User: How does a nanobody grip a surface where charged side chains sit among hydrophobic ones? The target is a dATP/dGTP diphosphohydrolase MazZ domain-containing protein from unclassified Caudoviricetes.

Target sequence: MYLSKLFNSQRSFSAKAFAGQTPLGVFKHLEKEAVELEEDPSDLLEWADCFILTIDGAMRSRPTVASPEWCAIRTTEAMREKSKLVTRVRSIESFKAYLNEFPSDDLDSPHAWTYLTAILVNLAGHYGISPQQLYNVVERKIDINKSRKWGAVDPNNPDQPIHHIEE

Starting nanobody: EVQLVESGGGLVQPGGSLRLSCAASGSISGILVKAWYRQAPGKGRELVAGIAGGRIIKYADSVKGRFTISRDNAKNTLYLQMNSLRPEDTAVYYCAFSLYGSFKLEYITYWGQGTLVTVSS

The predicted pose of the binder on its target:
């Protein structure tokens, strides 16, 4: 299953590259990337950036519970439920609004994060991007990220987003 | 490996039309972007029109309403219909494919050799 593969691939990279990163730091980065996505929704790598942050946030929210396999199963179930929450977000503008109202307590909820992943997959469909296309570009973006140099998490400001270092 | 061969360039008067073709051969599975770029003398390459994923179409502002990108998947061919041509459309036109789903030049995987379009009064 591609989804479980993506969670495992991201965890193996992120655990080393971003040791000490918090769910809040991931969320702040996701808010920034959602703005960038709205600026160029035709760039599938922008969709991949958002997707990667949702899966990374899920696994960091409660690491003892939110294994890659657990997260993949819950995300799949959230997509199948077609809940009003998952299907109501139909534009990047509404996705940004949803993030703006995201409860701070939900940052520690792997279920809340896997719903974000499911919302993003459904949203990409409204923009003409199939789940398989999205998963393919995410896999390639994780490989790109593995080849980059990254700044360290600041132990005095662990909630700040991490940025890559240009080579 | 993918090979891209453009055709259909030439000399045309302002207001005229041309149709460019890009024949693709090789291992084209996994391609997420198919696009046309152009390069005028002394300038960098710029996106003209592209298709991302199955249905996302993007046009440069300068060509919207005049150019139409299309494809024939059975023939592995990408097209650019260029109508209402202007002298500023004079450029070498390049077909481009990407595995990475981005129109940014750094993510283009395969380039054709180009076909010259000259719009001259």
């Amino acid at each position: 299953m591609y989804l479980s593969k993506l969670f495992n691939s991201q965890r193996s990279f992120s655990a080393k590259a971003f040791a000490g990163q918090t769910p809040l730091g991931v969320f702040k980065h996701l808010e920034k990337e959602a703005v960038e996505l709205e600026e160029d929704p035709s760039d599938l790598l922008e969709w991949a950036d958002c997707f990667i942050l949702t899966i990374d946030g899920a696994m960091r929210s409660r690491p003892t519970v939110a294994s890659p396999e657990w997260c993949a199963i819950r995300t799949t179930e959230a997509m199948r439920e077609k809940s009003k929450l998952v299907t109501r977000v139909r534009s990047i503008e509404s996705f940004k609004a949803y993030l703006n109202e995201f409860p701070s307590d939900d940052l520690d909820s792997p279920h809340a994060w896997t719903y974000l992943t499911a919302i993003l997959v459904n949203l990409a469909g409204h923009y003409g991007i199939s789940p398989q296309q999205l998963y393919n570009v995410v896999e390639r973006k994780i490989d790109i990220n593995k080849s980059r140099k990254w700044g360290a998490v600041d132990p005095n400001n662990p909630d700040q987003p991490i940025h890559h270092i240009e080579e | 490996e993918v090979q891209l061969v453009e055709s259909g360039g030439g000399l045309v008067q302002p207001g005229g039309s041309l149709r460019l073709s890009c024949a693709a051969s090789g291992s084209i599975s996994g391609i997420l972007v198919k696009a046309w770029y152009r390069q005028a003398p002394g300038k960098g390459r710029e996106l003209v029109a592209g298709i991302a994923g199955g249905r996302i179409i993007k046009y440069a502002d300068s060509v919207k309403g005049r150019f139409t990108i299309s494809r024939d998947n059975a023939k592995n061919t990408l097209y650019l219909q260029m109508n209402s041509l202007r002298p500023e459309d004079t450029a070498v036109y390049y077909c481009a494919f990407s595995l990475y789903g981005s129109f940014k030049l750094e993510y283009i995987t395969y380039w054709g050799q180009g076909t010259l379009v000259t719009v001259s009064s």

Reply: It has to cover nonpolar surface while giving any polar groups it buries a partner. Here the target presents an acidic stretch with D40 and D43, the hydrophobic L44, L45 and I144, a loop around G128, and the basic R140 and R148. Every structure and binding outcome discussed here is computed, not measured. Numbering is sequential along each chain, with no antibody scheme.

User: In the binder's CDR3, Y107 rests against the target's L45 and I144 and hydrogen-bonds to R148. Is complex formation favoured or disfavoured by Y107D?

Reply: Strongly disfavoured, by prediction, so the start remains the running best. The variant has no reliable modelled placement. Aspartate probably puts an unwelcome charge beside two hydrophobic residues.

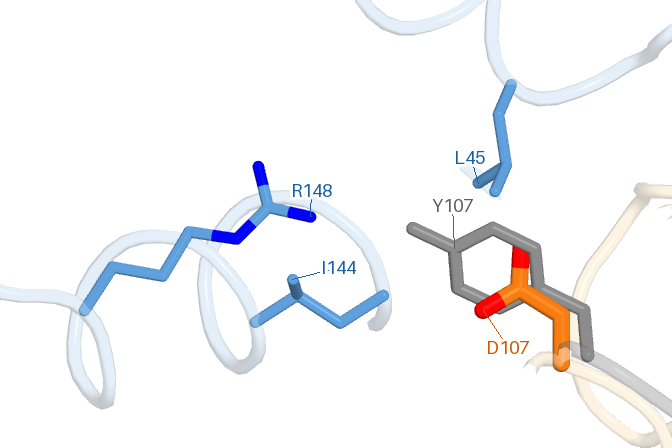
Y107D by the target's L45, I144 and R148, with the old side chain gray, the new one orange and target residues blue. Only one of the repeated predictions is pictured each time, with dashes for its possible hydrogen bonds; the text follows the consensus of the predictions, so the two can differ.

User: G30 in CDR1 hydrogen-bonds through its backbone to the target's R140. Does the G30R variant hold on more tightly?

Reply: Seemingly not; its predicted grip stays similar, and G30 stays. R30 forms a salt bridge with the target's E139 but lies near the like-charged R140, so attraction and repulsion may cancel.

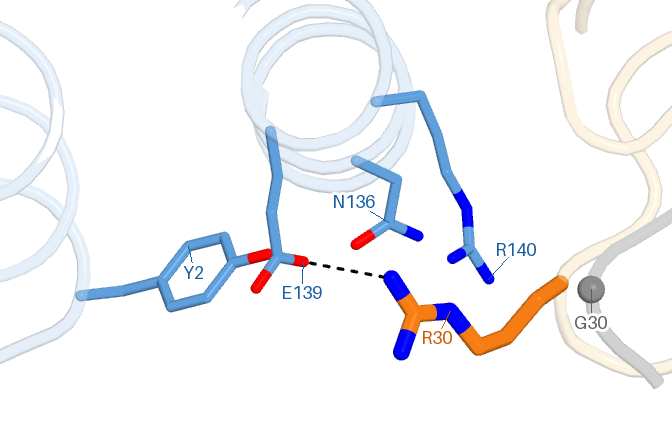
G30R with the target's Y2, N136, E139 and R140.

User: G54 in CDR2 only grazes the target's G128 and Q133. Is G54N expected to increase affinity?

Reply: Yes, an increase is expected, and this becomes the running best. N54 lies against G128, makes a backbone-to-backbone hydrogen bond with it, and also bonds to Q133. A small amide seems well suited to this polar edge.

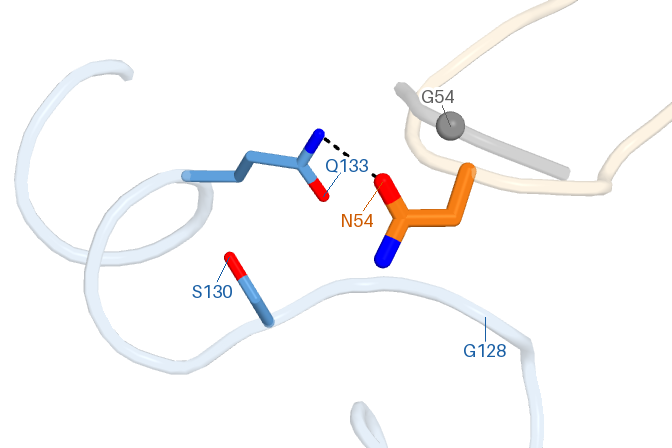
G54N with the target's G128, S130 and Q133.

User: The binder's neighbouring R55 hydrogen-bonds to the backbone of the target's H126 and touches G128. Does R55F favour the complex?

Reply: The prediction disfavours it, so R55 is kept. F55 lies against Y127 and G128, and the binder's Y100 gains contact with L45. Phenylalanine cannot hydrogen-bond to that backbone, however, and the extra packing apparently fails to compensate.

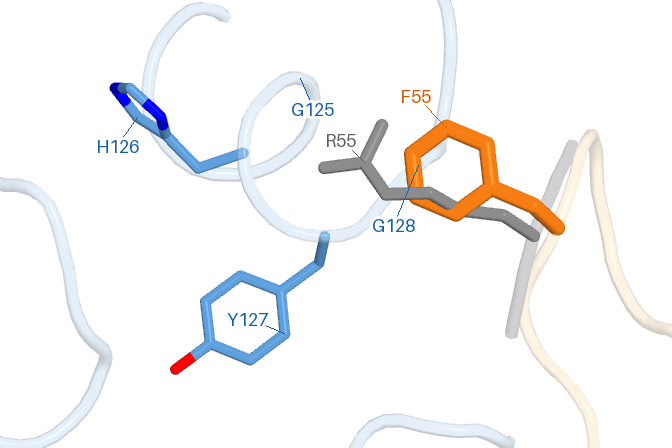
R55F with the target's G125, H126, Y127 and G128.

User: S102 in CDR3 hydrogen-bonds to the target's D43 and touches L45. Does S102N tighten the hold?

Reply: Seemingly not; the modelled grip is about the same, and S102 stays. N102 rests on D43 without the hydrogen bond, and the binder's F103 loses contact with S42. The contacts do not explain why these losses cost so little.

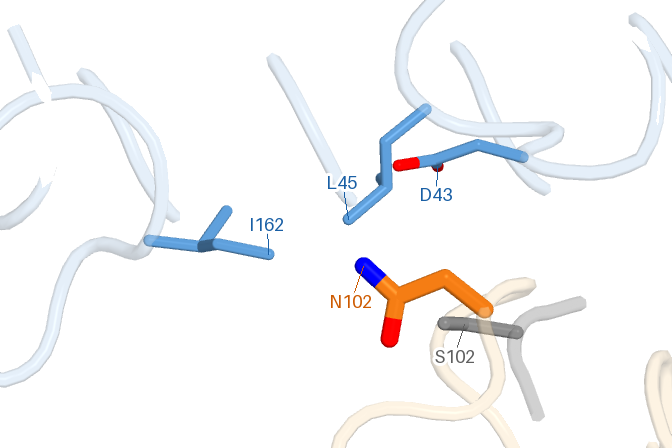
S102N with the target's D43, L45 and I162.

User: L99 in CDR3 leans on the target's R140 and bonds to it through the backbone. Should L99D raise affinity?

Reply: Yes, a rise is predicted, and G54N+L99D is now the running best. D99 keeps both contacts, while the binder's G30 loses its bond to R140. A small polar residue may suit the arginine's surroundings better than leucine, though no new contact accounts for the gain.

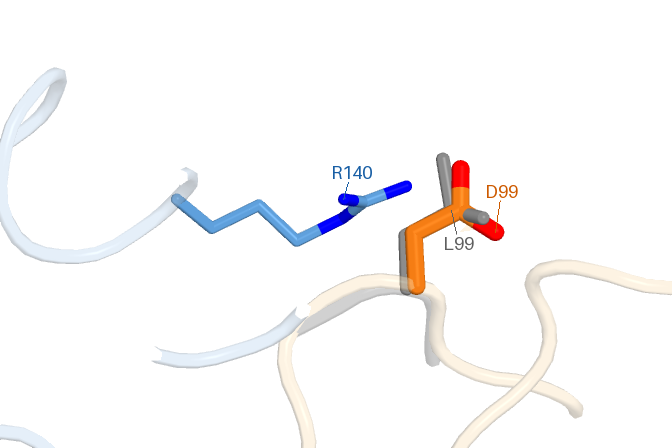
L99D with the target's R140.

User: The binder's G101 shares a backbone hydrogen bond with the target's L44, and Y107 covers L45 and I144. Is binding favoured by G101W+Y107M?

Reply: It is predicted to be heavily disfavoured, and neither substitution is kept. No dependable binding geometry emerges. Tryptophan may not fit where glycine brings the backbones together, but the methionine could share the blame.

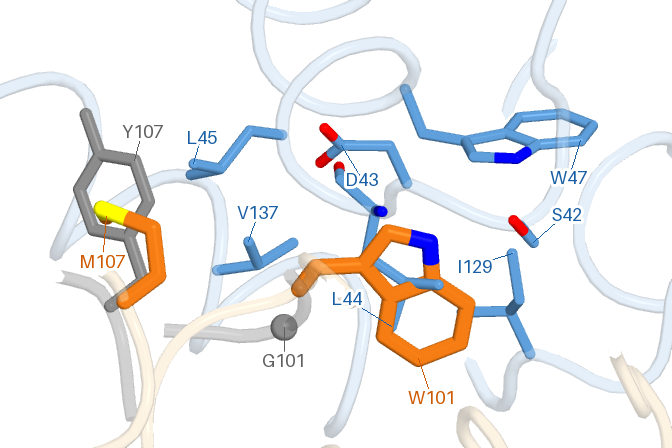
G101W+Y107M laid onto the earlier design's pose, with the target's S42, D43, L44, L45, W47, I129 and V137.

User: The binder's N54 bonds to G128 and Q133, and its Y100 lies against R140 and I144. Does the N54G+Y100R variant grip more tightly?

Reply: Seemingly not; the computed grip loosens greatly, and the running best stands. G54 only brushes Q133, and R100 only brushes L45, V137, R140 and I144. The binder's A52 gains contact with L44, but R55 loses its bond to H126 and D99 its packing on R140. Undoing G54N probably explains part of the drop, and a positive charge near R140 may add to it.

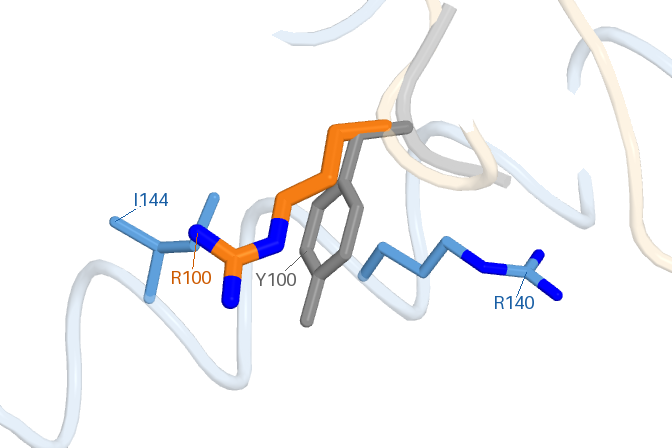
Y100R with the target's R140 and I144.

User: Is Y100E, replacing that same ring against the target's R140 and I144, expected to increase affinity?

Reply: No; a decrease is expected, so Y100 stays. E100 forms a salt bridge with R140 and the binder's A52 touches L44, but the packing on I144 is gone. The ring's broad surface seems worth more here than a charge pair.

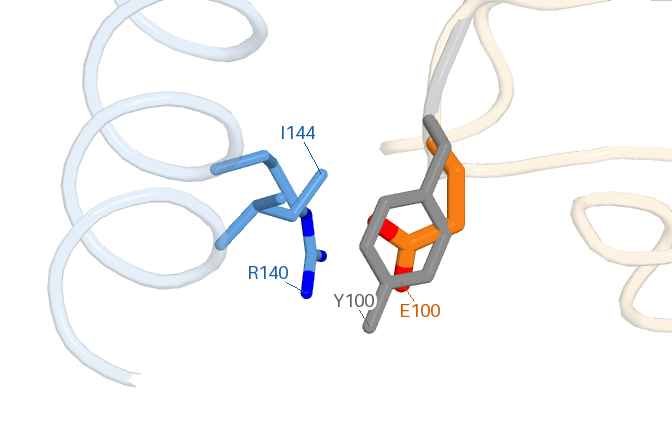
Y100E with the target's R140 and I144.

User: The binder's D99 rests on R140 and bonds to it through the backbone. Is complex formation favoured or disfavoured by D99S?

Reply: Neither; predicted formation is essentially unaffected, and D99 is retained. S99 keeps the backbone bond and gives up the packing, which suggests that a negative charge is not essential here.

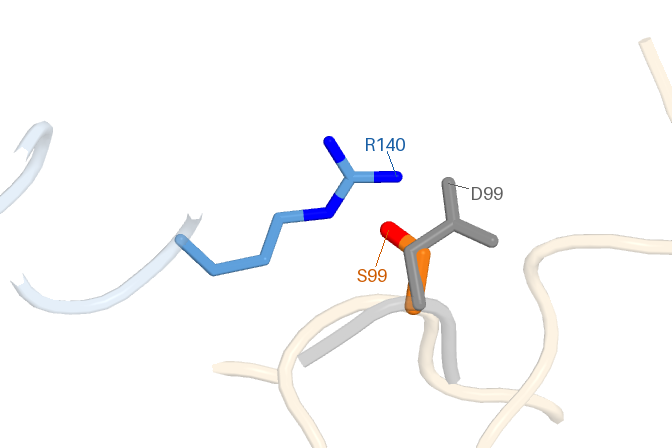
D99S with the target's R140.

User: The binder's G30 now has no steady target contact, while S102 still bonds to D43 and touches L45. Does G30R+S102N hold on more tightly?

Reply: Seemingly yes; the predicted grip tightens, and both substitutions join the running best. R30 hydrogen-bonds to N136 and pairs with E139, while N102 rests on D43 and hydrogen-bonds to it. The binder's A52 gains contact with S42 and L44, and I56 with P41, though D99 no longer packs on R140, nor F103 on S42.

Each substitution was neutral alone in an earlier design, so the credit cannot be divided. The acid now at binder position 99 might make R30 easier to accommodate near R140.

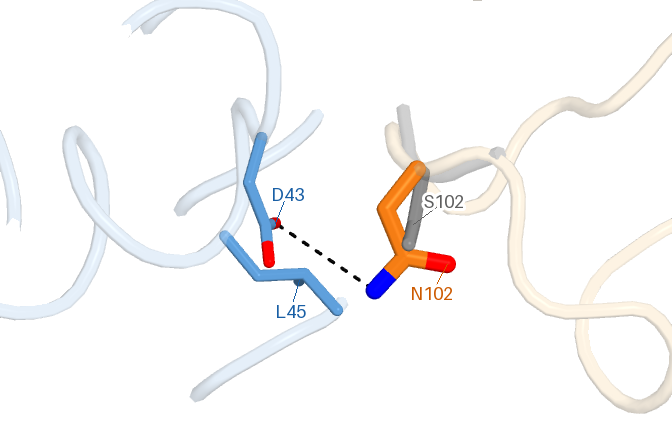
S102N with the target's D43 and L45.

User: In this running best, D99 has a salt bridge to the target's R140 as well as the backbone bond. Is affinity expected to rise with D99H?

Reply: No; it is expected to fall, and D99 stays. H99 touches R140 and hydrogen-bonds to it, but the salt bridge and backbone bond are gone. Since serine was tolerated and leucine fared less well than aspartate, bulk may matter more than the lost charge.

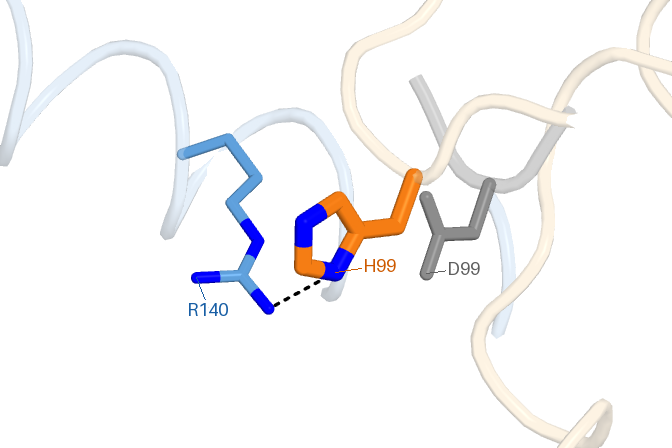
D99H with the target's R140.

User: With D99 paired to R140 and Y107 against L45 and I144, does D99S+Y107L favour or disfavour the complex?

Reply: Neither, as modelled, and the running best is unchanged. S99 hydrogen-bonds to R140 through both backbone and side chain, while L107 only skims L45. Unless the serine masks a loss, position 107 seems to accept a smaller nonpolar residue, in contrast to aspartate.

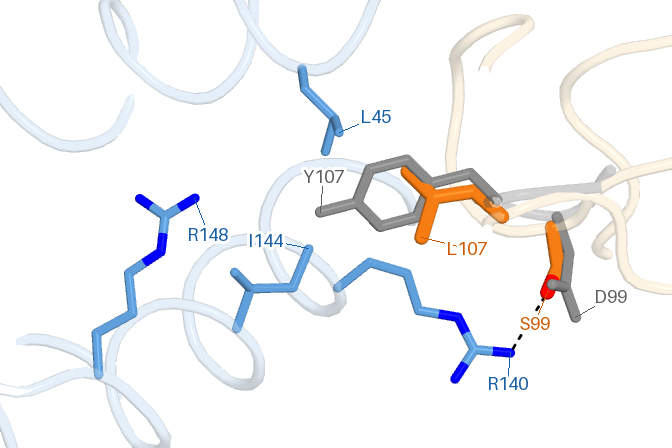
D99S+Y107L with the target's L45, R140, I144 and R148.

User: The binder's N102 sits against the target's D43 and hydrogen-bonds to it. Does the N102I variant hold on more tightly?

Reply: Seemingly not; its predicted grip is far looser, so N102 stays. The model finds no trustworthy arrangement for the complex. Unlike serine or asparagine, isoleucine offers the carboxylate no polar partner, and its branching may also crowd the loop.

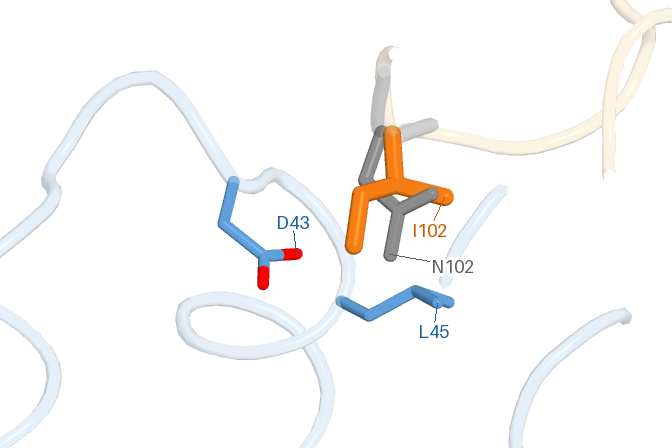
N102I with the target's D43 and L45.

User: The binder's Y100 still lies against R140 and I144. Is Y100P expected to increase affinity?

Reply: No; a large decrease is expected, and Y100 is kept. P100 touches L45 and I144 but leaves R140. The binder's R30 loses both N136 and E139, and L32 loses V137. Proline's constrained backbone may reshape CDR3 and shift the neighbouring CDR1.

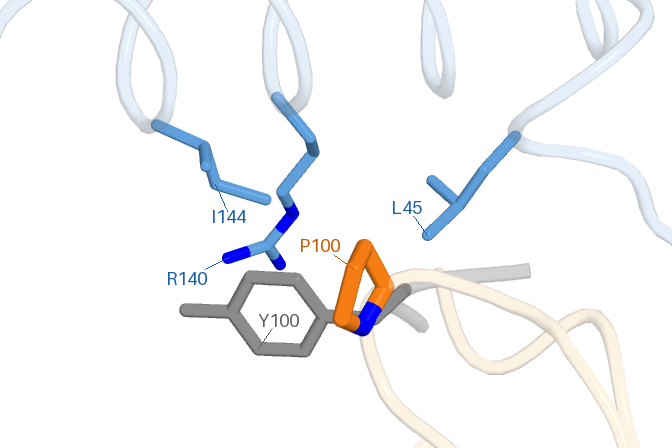
Y100P with the target's L45, R140 and I144.

User: Which design is best overall?

Reply: G30R+G54N+L99D+S102N, which has a confidently modelled interface and is predicted to bind far better than the start.

Final sequence: EVQLVESGGGLVQPGGSLRLSCAASGSISRILVKAWYRQAPGKGRELVAGIAGNRIIKYADSVKGRFTISRDNAKNTLYLQMNSLRPEDTAVYYCAFSDYGNFKLEYITYWGQGTLVTVSS

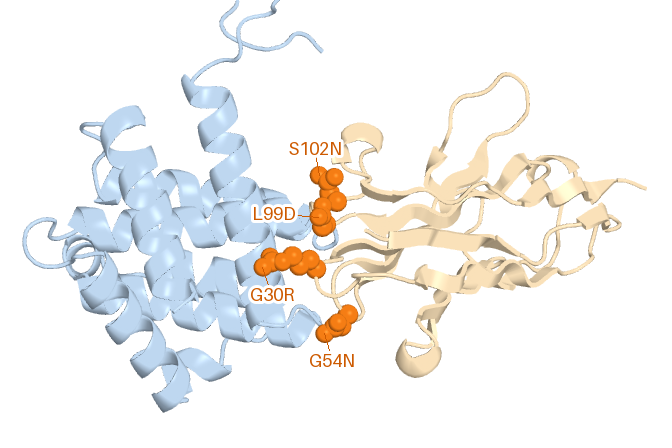
The whole final complex, with the target pale blue, the binder pale orange and side chains that differ from the start as orange spheres.

User: What does this target want from a binder?

Reply: In CDR3, the predictions favour a small polar residue at 99 beside the target's R140, tyrosine at 100 across R140 and I144, and serine or asparagine at 102 facing D43. Position 107, by L45, suits tyrosine and perhaps leucine. G101, bonded to the backbone of L44, seems best left alone, although it was never changed by itself.

In CDR2, they favour asparagine at 54 for G128 and Q133, and arginine at 55 for the H126 backbone. In CDR1, arginine at 30 reaches N136 and E139, but its gain appears only alongside N102 in a design carrying N54 and D99. The binder's L32 and I56 add hydrophobic packing and K58 pairs with D40, though none was varied.

The predictions argue against bulk at 99, charge or proline at 100, isoleucine at 102, aspartate at 107 and phenylalanine at 55. A new salt bridge does not guarantee a predicted gain, especially when it displaces good packing or brings like charges together.